# Fitting a nanobody to a helical face of ArsD

A surface that mixes nonpolar and acidic side chains poses a chemical problem: a binder must cover the hydrocarbon without stripping water from carboxylates that then have no partner. The largely helical site considered here, on the putative arsenical resistance operon repressor ArsD from Halobacteria, is such a surface.

Target sequence: MTQLTLYEEAMCCSTGVCGPDPDDELVEVSAALDQLENEFDVDVSRANMQHNIEQFLETQQIADLVEEHGPSILPITVVNDEIVARETYLSYDELASTFEDSPDPQEA

Starting nanobody: EVQLVESGGGLVQPGGSLTLSCAASGFAVEDFIMAWYRQAPGKKRELVAYIYIDVSIRYMKSVKGRFTISRDNAKNSVYLQMNSLRAEDTAVYYCAAIRYETMRYYWGQGTLVTVSS

This is the structural model for those sequences.
């Protein structure tokens, strides 16, 4: 199984899409992750520093990066323990391409 | 400056108990995430337990029910009570203090726990 984990800065909720005027980028990210789960055999999870601190504490690679660079290094996208993006969110097309180029087995 | 000093490690038989202590200086333990990590030979360091704010306490699944983390604000110390010890608990145990806002880690130098029959 492919695992994708998106690590994010502290947010008002688990997705950061809250209130009547949500950030367009975060709306697009949520939609892209939903589409990815529908079209690929991938387990998607999200962790932000306000609601999911345990996931940062458990993942030393990510904790070390945040310590070294500060929270501005977020978001970080990890696919099967490999960092594929930092400081930016990936589009659906960009996310899908990581599965096509990944050396790890992916069964669709 | 920030310092963490662990003590209480040693050799113990399976089924035995140990209490690890972590004495902190340079900061107040109630203001930080306080955690115990462990690292067995050939393995990556792993989270064992943490305490944050008076009501947020979490344990890794493998130690839940056997280990208890506690904090003594007056002594500026954190403890890990380890009961029903098993061979797989053998590791160097590290106390860590983490500043929530930045994920800045401060580490102790570790204390060795060996569980051997």
């Amino acid at each position: 199984m492919t695992q994708l984990t998106l690590y994010e800065e502290a947010m008002c909720c688990s997705t950061g899409v809250c209130g009547p005027d949500p950030d367009d980028e975060l709306v697009e990210v949520s939609a892209a992750l939903d589409q990815l789960e529908n079209e690929f055999d991938v387990d998607v999870s999200r962790a932000n520093m306000q609601h999911n601190i345990e996931q940062f504490l458990e993942t030393q690679q990510i904790a070390d990066l945040v310590e070294e660079h500060g929270p501005s290094i977020l978001p970080i996208t990890v696919v099967n323990d490999e960092i594929v993006a930092r400081e930016t969110y990936l589009s659906y097309d960009e996310l899908a391409s990581t599965f096509e180029d990944s050396p790890d087995p992916q069964e669709a | 400056e920030v310092q963490l000093v662990e003590s209480g490690g040693g050799l113990v038989q399976p089924g035995g108990s140990l209490t690890l202590s972590c004495a902190a200086s340079g900061f107040a333990v109630e203001d930080f995430i306080m955690a115990w990590y462990r690292q067995a030979p050939g393995k990556k360091r792993e989270l064992v337990a943490y305490i944050y704010i008076d009501v947020s306490i979490r344990y890794m699944k493998s130690v839940k029910g056997r280990f208890t983390i506690s904090r003594d604000n007056a002594k500026n110390s954190v403890y890990l009570q380890m009961n029903s010890l098993r061979a797989e608990d053998t590791a160097v145990y590290y106390c860590a203090a983490i500043r929530y806002e930045t994920m800045r880690y401060y580490w102790g130098q570790g204390t060795l726990v060996t569980v051997s029959s």

All structures and changes in binding are computed predictions, untested by measurement. Residues are numbered sequentially along each chain, not by an antibody scheme. Each step makes substitutions in the parent, the highest-ranked nanobody so far, and only a predicted gain is carried forward.

## 1. Met103→Lys

Met103, in the binder's CDR3, lies against target Met49, Phe56, Ala63 and Val66. Lysine brings a large predicted loss. The variant cannot be placed reliably on the target, probably because burying a charge in this nonpolar patch is costly.

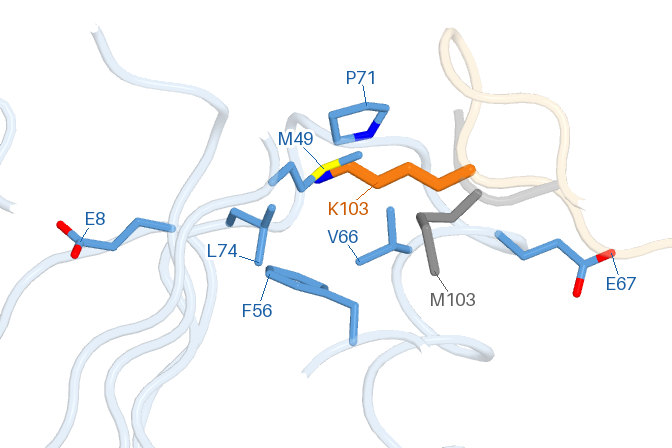
Met103→Lys laid onto the parent's pose near target Met49, Phe56 and Val66, with the old side chain gray, the new one orange and target residues blue. Dashes in these pictures mark polar contacts in a single prediction; only those that persist from model to model count as bonds in the text.

## 2. Thr102→Asn

The neighboring Thr102 only grazes target Val66, Glu67 and Pro71. Predicted binding is essentially unchanged. Asn102 rests on target Pro71 and binder Tyr52 meets target Ile53, while binder Tyr100 loses its packing against target Met49. These small shifts may cancel.

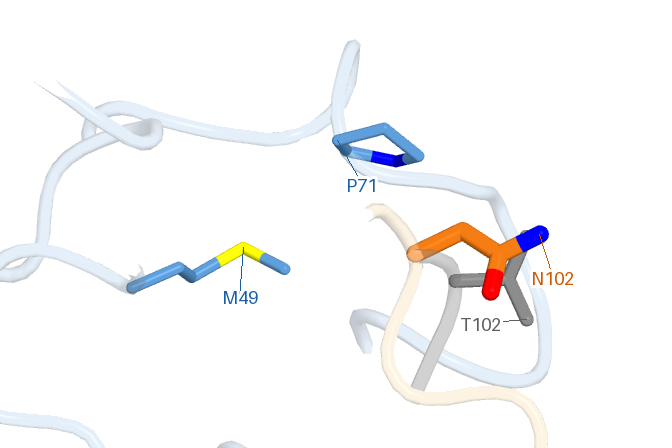
Thr102→Asn beside target Met49 and Pro71.

## 3. Arg104→Lys/Tyr105→Asn

In CDR3, Arg104 forms a salt bridge with target Glu67. Binder Tyr105 hydrogen-bonds to target Gln60 and makes a backbone hydrogen bond with Glu67. The pair of substitutions gives a predicted loss. Both new residues merely brush Glu67, so the missing polar contacts are a likely cause, though the two effects cannot be separated.

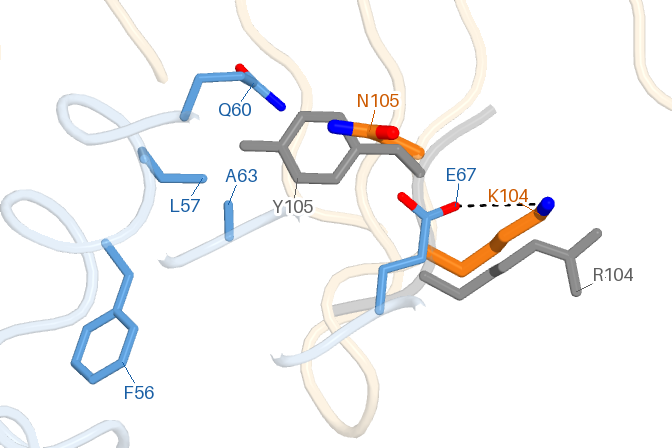
Arg104→Lys/Tyr105→Asn with target Leu57, Gln60, Ala63 and Glu67.

## 4. Met103→Phe/Arg104→Lys

Met103 occupies the target's nonpolar patch, and Arg104 pairs with target Glu67. The result is predicted to be neutral. Phe103 keeps methionine's partners and adds target Ile53 and Leu57, but Lys104 makes no lasting contact. On Leu57, binder Ile33 takes over from Tyr37 and Ile98, and binder Tyr50 engages target Glu58. The new contacts may offset those given up.

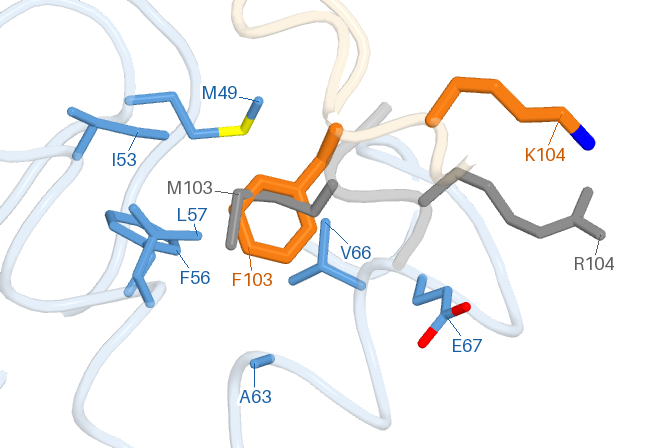
Met103→Phe/Arg104→Lys with target Met49, Ile53, Phe56, Leu57 and Glu67.

## 5. Ile98→Met

Ile98, near the base of CDR3, touches target Leu57. With methionine, the predicted loss is large, and no dependable binding geometry emerges. A longer, unbranched chain may fit poorly here, but the original contact alone does not explain so great an effect.

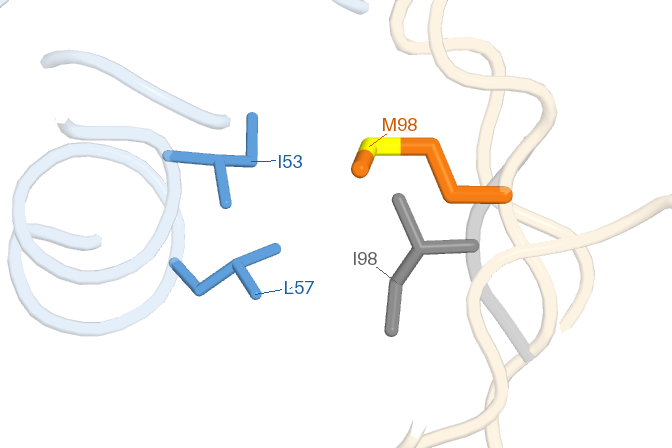
Ile98→Met near target Ile53 and Leu57.

## 6. Ser56→Arg/Tyr100→Gln

Ser56 in CDR2 has no regular partner on the target. Tyr100 in CDR3 lies against target Met49, Gln50 and Ile53 and hydrogen-bonds to the Met49 backbone. Together the substitutions yield a predicted gain, and both enter the parent.

Gln100 keeps the hydrogen bond and the Ile53 contact, while Arg56 remains unengaged. Elsewhere, binder Ile33 reaches target Leu57, binder Tyr50 hydrogen-bonds to target Glu58, and binder Arg45 makes a backbone hydrogen bond with target Gln60. Binder Tyr37 loses its bond to the Leu57 backbone. A slimmer residue at 100 may let the nanobody settle differently, or added positive charge may suit the acidic surface.

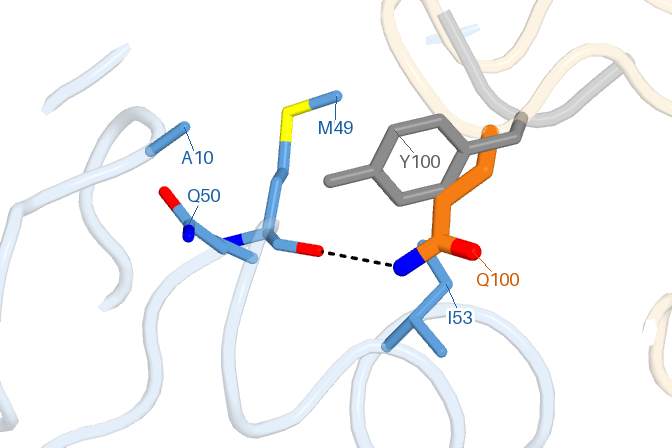
Tyr100→Gln with target Met49, Gln50 and Ile53.

## 7. Ile33→Met/Tyr105→Leu

Ile33 in CDR1 now touches target Ile53 and Leu57, and binder Tyr105 leans on target Glu67. A large predicted loss follows, with no convincing model of the complex. Both replacements are nonpolar, which suggests that hydrophobicity alone is insufficient at one or both positions.

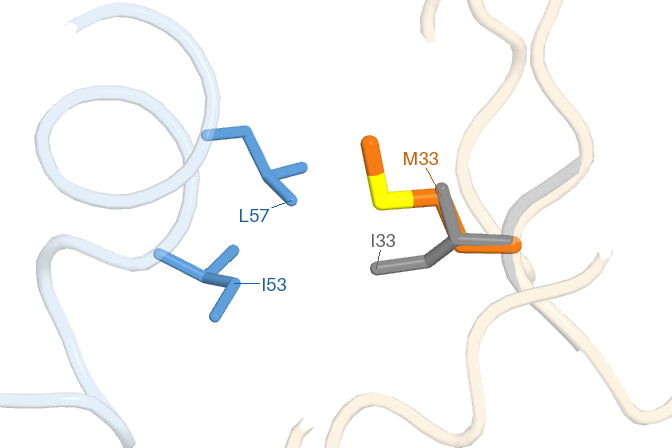
Ile33→Met laid onto the parent's pose beside target Ile53 and Leu57.

## 8. Ile33→Asp/Tyr105→Arg

Charged residues replace the same pair: Ile33 against target Ile53 and Leu57, and Tyr105 against target Glu67. Again the predicted loss is large and the binding geometry uncertain. A carboxylate facing hydrocarbon is a plausible cause, but the arginine may contribute.

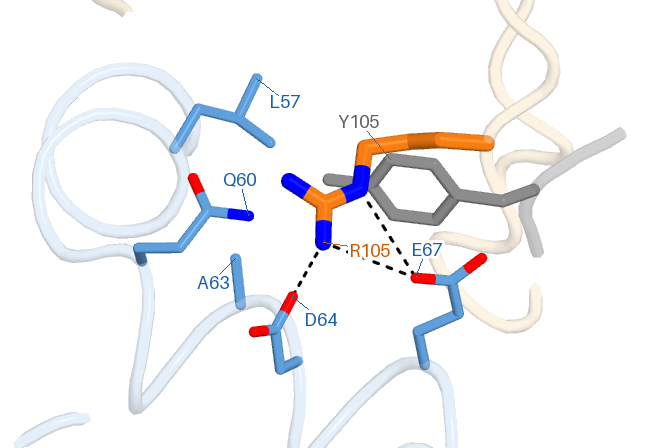
Tyr105→Arg near target Gln60, Asp64 and Glu67.

## 9. Arg58→Ser/Tyr105→Phe

In the current parent, Arg58 of CDR2 forms a salt bridge with target Glu58, while Tyr105 rests on target Glu67. This variant shows a predicted loss. Phe105 spreads over target Leu57, Ala63 and Glu67, but Ser58 only skims target Glu54. The contacts that binder Ile33, Arg45 and Tyr50 acquire in step 6 disappear along with the salt bridge, apparently outweighing the added packing.

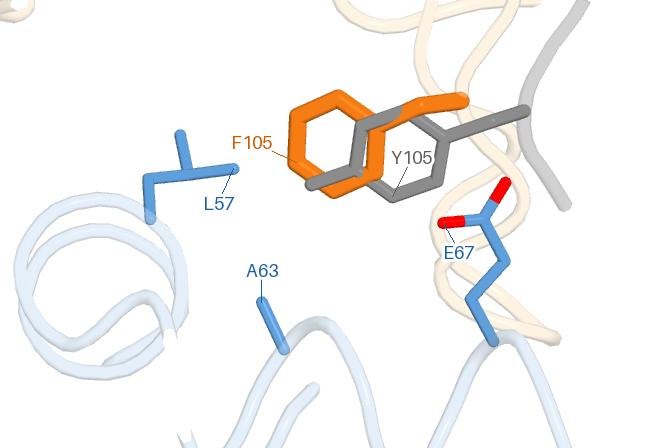
Tyr105→Phe with target Leu57, Ala63 and Glu67.

## 10. Val55→Gly

Val55 in CDR2 makes no persistent contact with the target. Glycine produces a predicted gain and is carried forward. It has no target partner either, so contacts do not explain the result. Glycine may allow a more favorable turn in the loop.

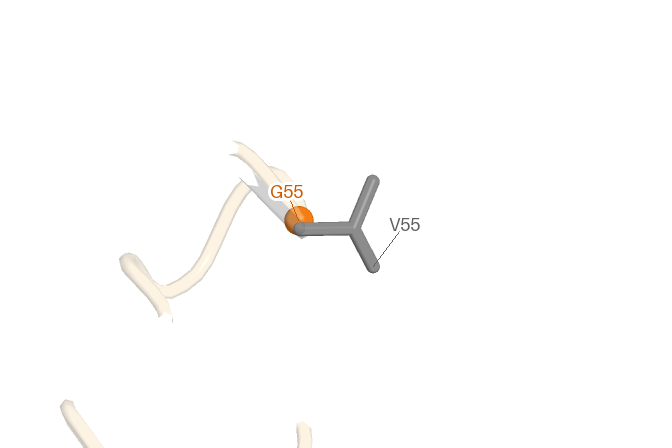
Val55→Gly, with no target residue near enough to draw.

## 11. Tyr50→His

Tyr50 in CDR2 spans target Glu54, Leu57 and Glu58 and hydrogen-bonds to Glu58. Histidine causes a large predicted loss. It retains only the Leu57 contact, and the binder's framework Leu47 parts from target Leu57 and Glu58. The smaller ring seems unable to support this stretch of the interface.

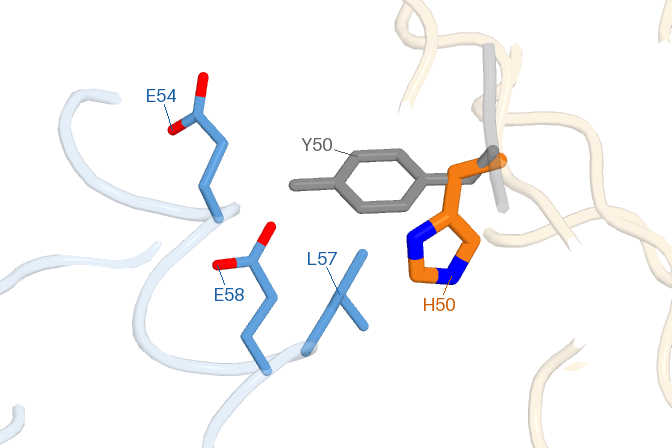
Tyr50→His with target Glu54, Leu57 and Glu58.

## 12. Arg58→Ala

This substitution shortens the binder side chain that pairs with target Glu58. The outcome is a predicted loss. Alanine scarcely reaches Glu58 and other contacts are unchanged, suggesting that the salt bridge is useful in this parent.

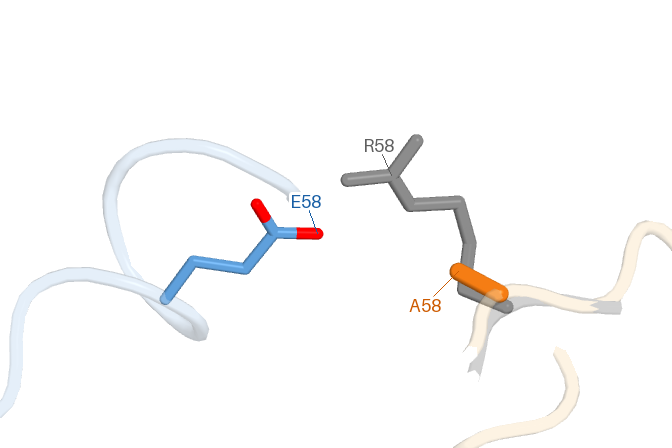
Arg58→Ala opposite target Glu58.

## 13. Tyr52→Leu/Arg58→Ser

Tyr52 in CDR2 touches target Ile53 and hydrogen-bonds to target Glu54, while binder Arg58 pairs with target Glu58. The combination gives a predicted gain and becomes the parent.

Leu52 fits against Ile53 and Glu54, and Ser58 has little contact with Glu58. Binder Arg56, present since step 6, now forms a salt bridge with Glu54. Binder Tyr105 gains a backbone hydrogen bond with target Glu67, although binder Arg45 and Trp107 lose hydrogen bonds. Removing Arg58 accompanies predicted losses in steps 9 and 12, so the new salt bridge may be compensating here.

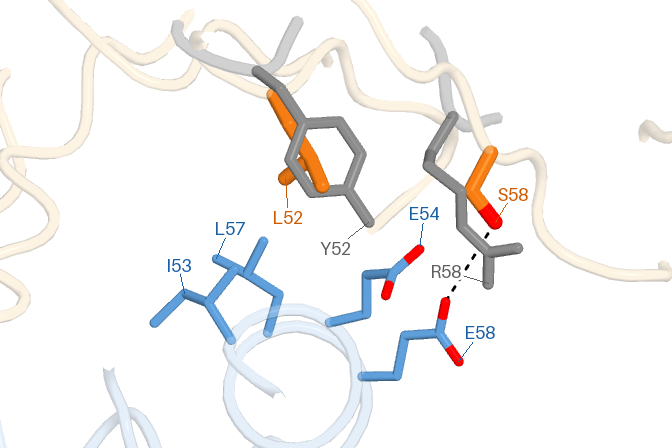
Tyr52→Leu/Arg58→Ser with target Ile53, Glu54, Leu57 and Glu58.

## 14. Tyr50→Arg

Arginine replaces the ring that lies across target Glu54, Leu57 and Glu58. The predicted loss is large. Arg50 forms salt bridges with both glutamates and still touches Leu57, while binder Met60 loses contact with Glu58. Charge pairing apparently cannot replace the fit of the tyrosine.

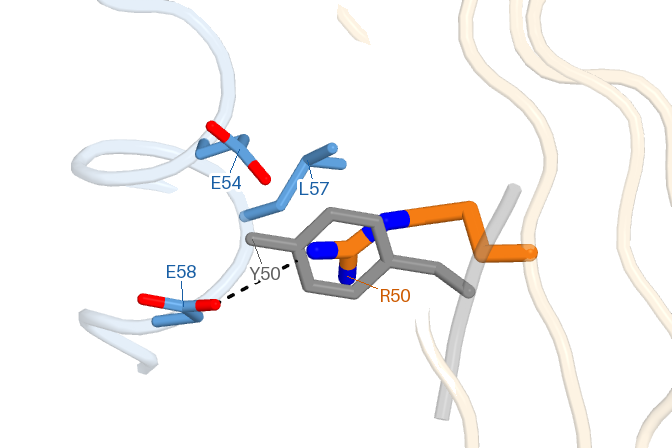
Tyr50→Arg with target Glu54, Leu57 and Glu58.

## 15. Tyr105→Lys

Tyr105 holds target Glu67 through packing and a backbone hydrogen bond. Lysine leaves predicted binding about level. It keeps both interactions and adds a salt bridge with Glu67. Binder Met103 extends its contacts, but binder Ile33 loses target Ile53. The new ion pair may only just repay the cost of displacing water.

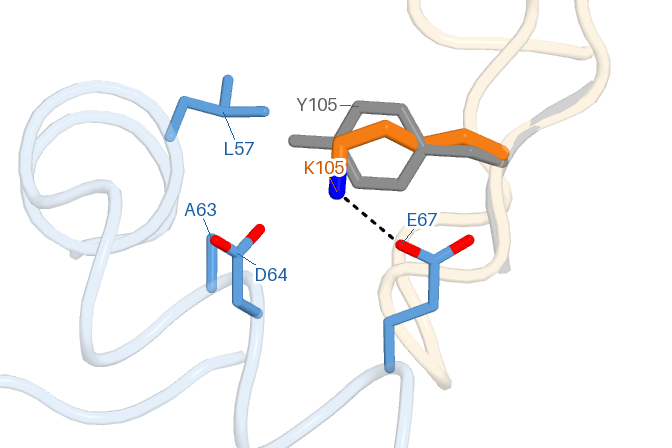
Tyr105→Lys near target Ala63, Asp64 and Glu67.

## 16. Gln100→His

Gln100 hydrogen-bonds to the backbone of target Met49 and touches target Ile53. Histidine leads to a predicted loss. It makes only glancing contact with both, and the hydrogen bond is gone. Since tyrosine and glutamine each make that bond, placement of the donor probably matters more than size.

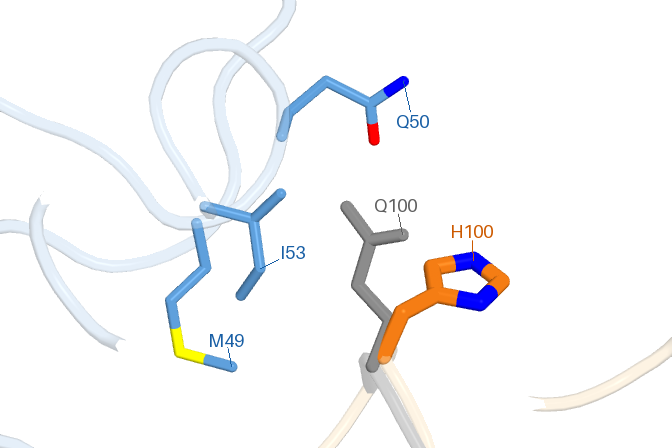
Gln100→His with target Met49, Gln50 and Ile53.

## 17. Tyr50→Phe/Met103→Thr

Tyr50 covers target Glu54, Leu57 and Glu58, while Met103 sits among target Met49, Phe56, Ala63 and Val66. Changing both results in a large predicted loss. Phe50 keeps the packing but lacks the hydrogen bond to Glu58, and Thr103 no longer reaches Phe56 or Ala63. Either deficit, or both, could be responsible.

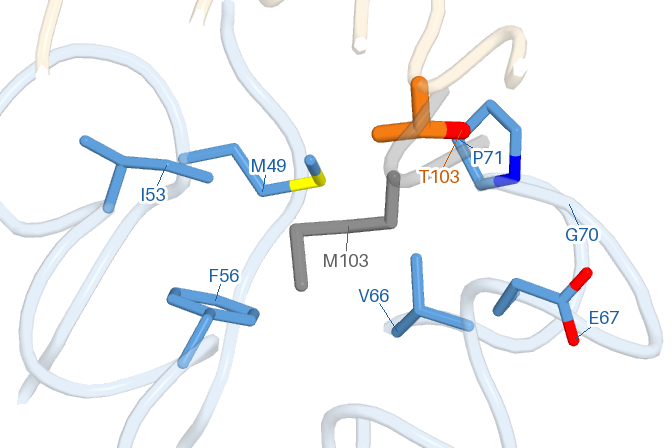
Met103→Thr with target Met49, Phe56 and Val66.

## What the predictions favor

The highest-ranked variant is that of step 13. It carries Tyr52→Leu/Val55→Gly/Ser56→Arg/Arg58→Ser/Tyr100→Gln and shows a large predicted gain over the start.

Final nanobody: EVQLVESGGGLVQPGGSLTLSCAASGFAVEDFIMAWYRQAPGKKRELVAYILIDGRISYMKSVKGRFTISRDNAKNSVYLQMNSLRAEDTAVYYCAAIRQETMRYYWGQGTLVTVSS

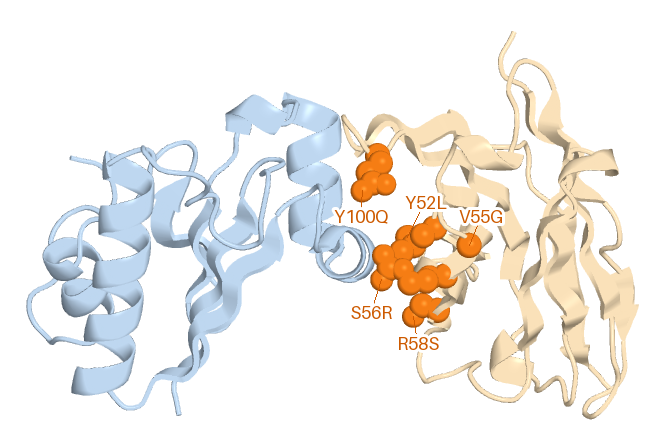
The final complex, with the target pale blue, the binder pale orange and side chains that differ from the start as orange spheres.

The predictions favor a closely fitted nonpolar center. Binder position 103 suits a sizable hydrophobic side chain, methionine or perhaps phenylalanine, against target Met49, Phe56, Ala63 and Val66. Binder Ile33, Leu47 and Leu52 cover target Ile53 and Leu57, and binder Tyr50 supplies both an aromatic surface and a hydrogen bond to target Glu58.

Around this center, the models prefer a donor at binder position 100 that reaches the target Met49 backbone, a CDR2 arginine paired with target Glu54 or Glu58, and glycine over valine at binder position 55. Position 105 accepts tyrosine or lysine beside target Glu67.

The substitutions to avoid are lysine at 103, histidine or arginine at 50, methionine at 98 and histidine at 100. Replacing Ile33 is also suspect, although it is tested only in pairs. Even on this acidic surface, added salt bridges are not predicted to make up for a poorer fit at the center.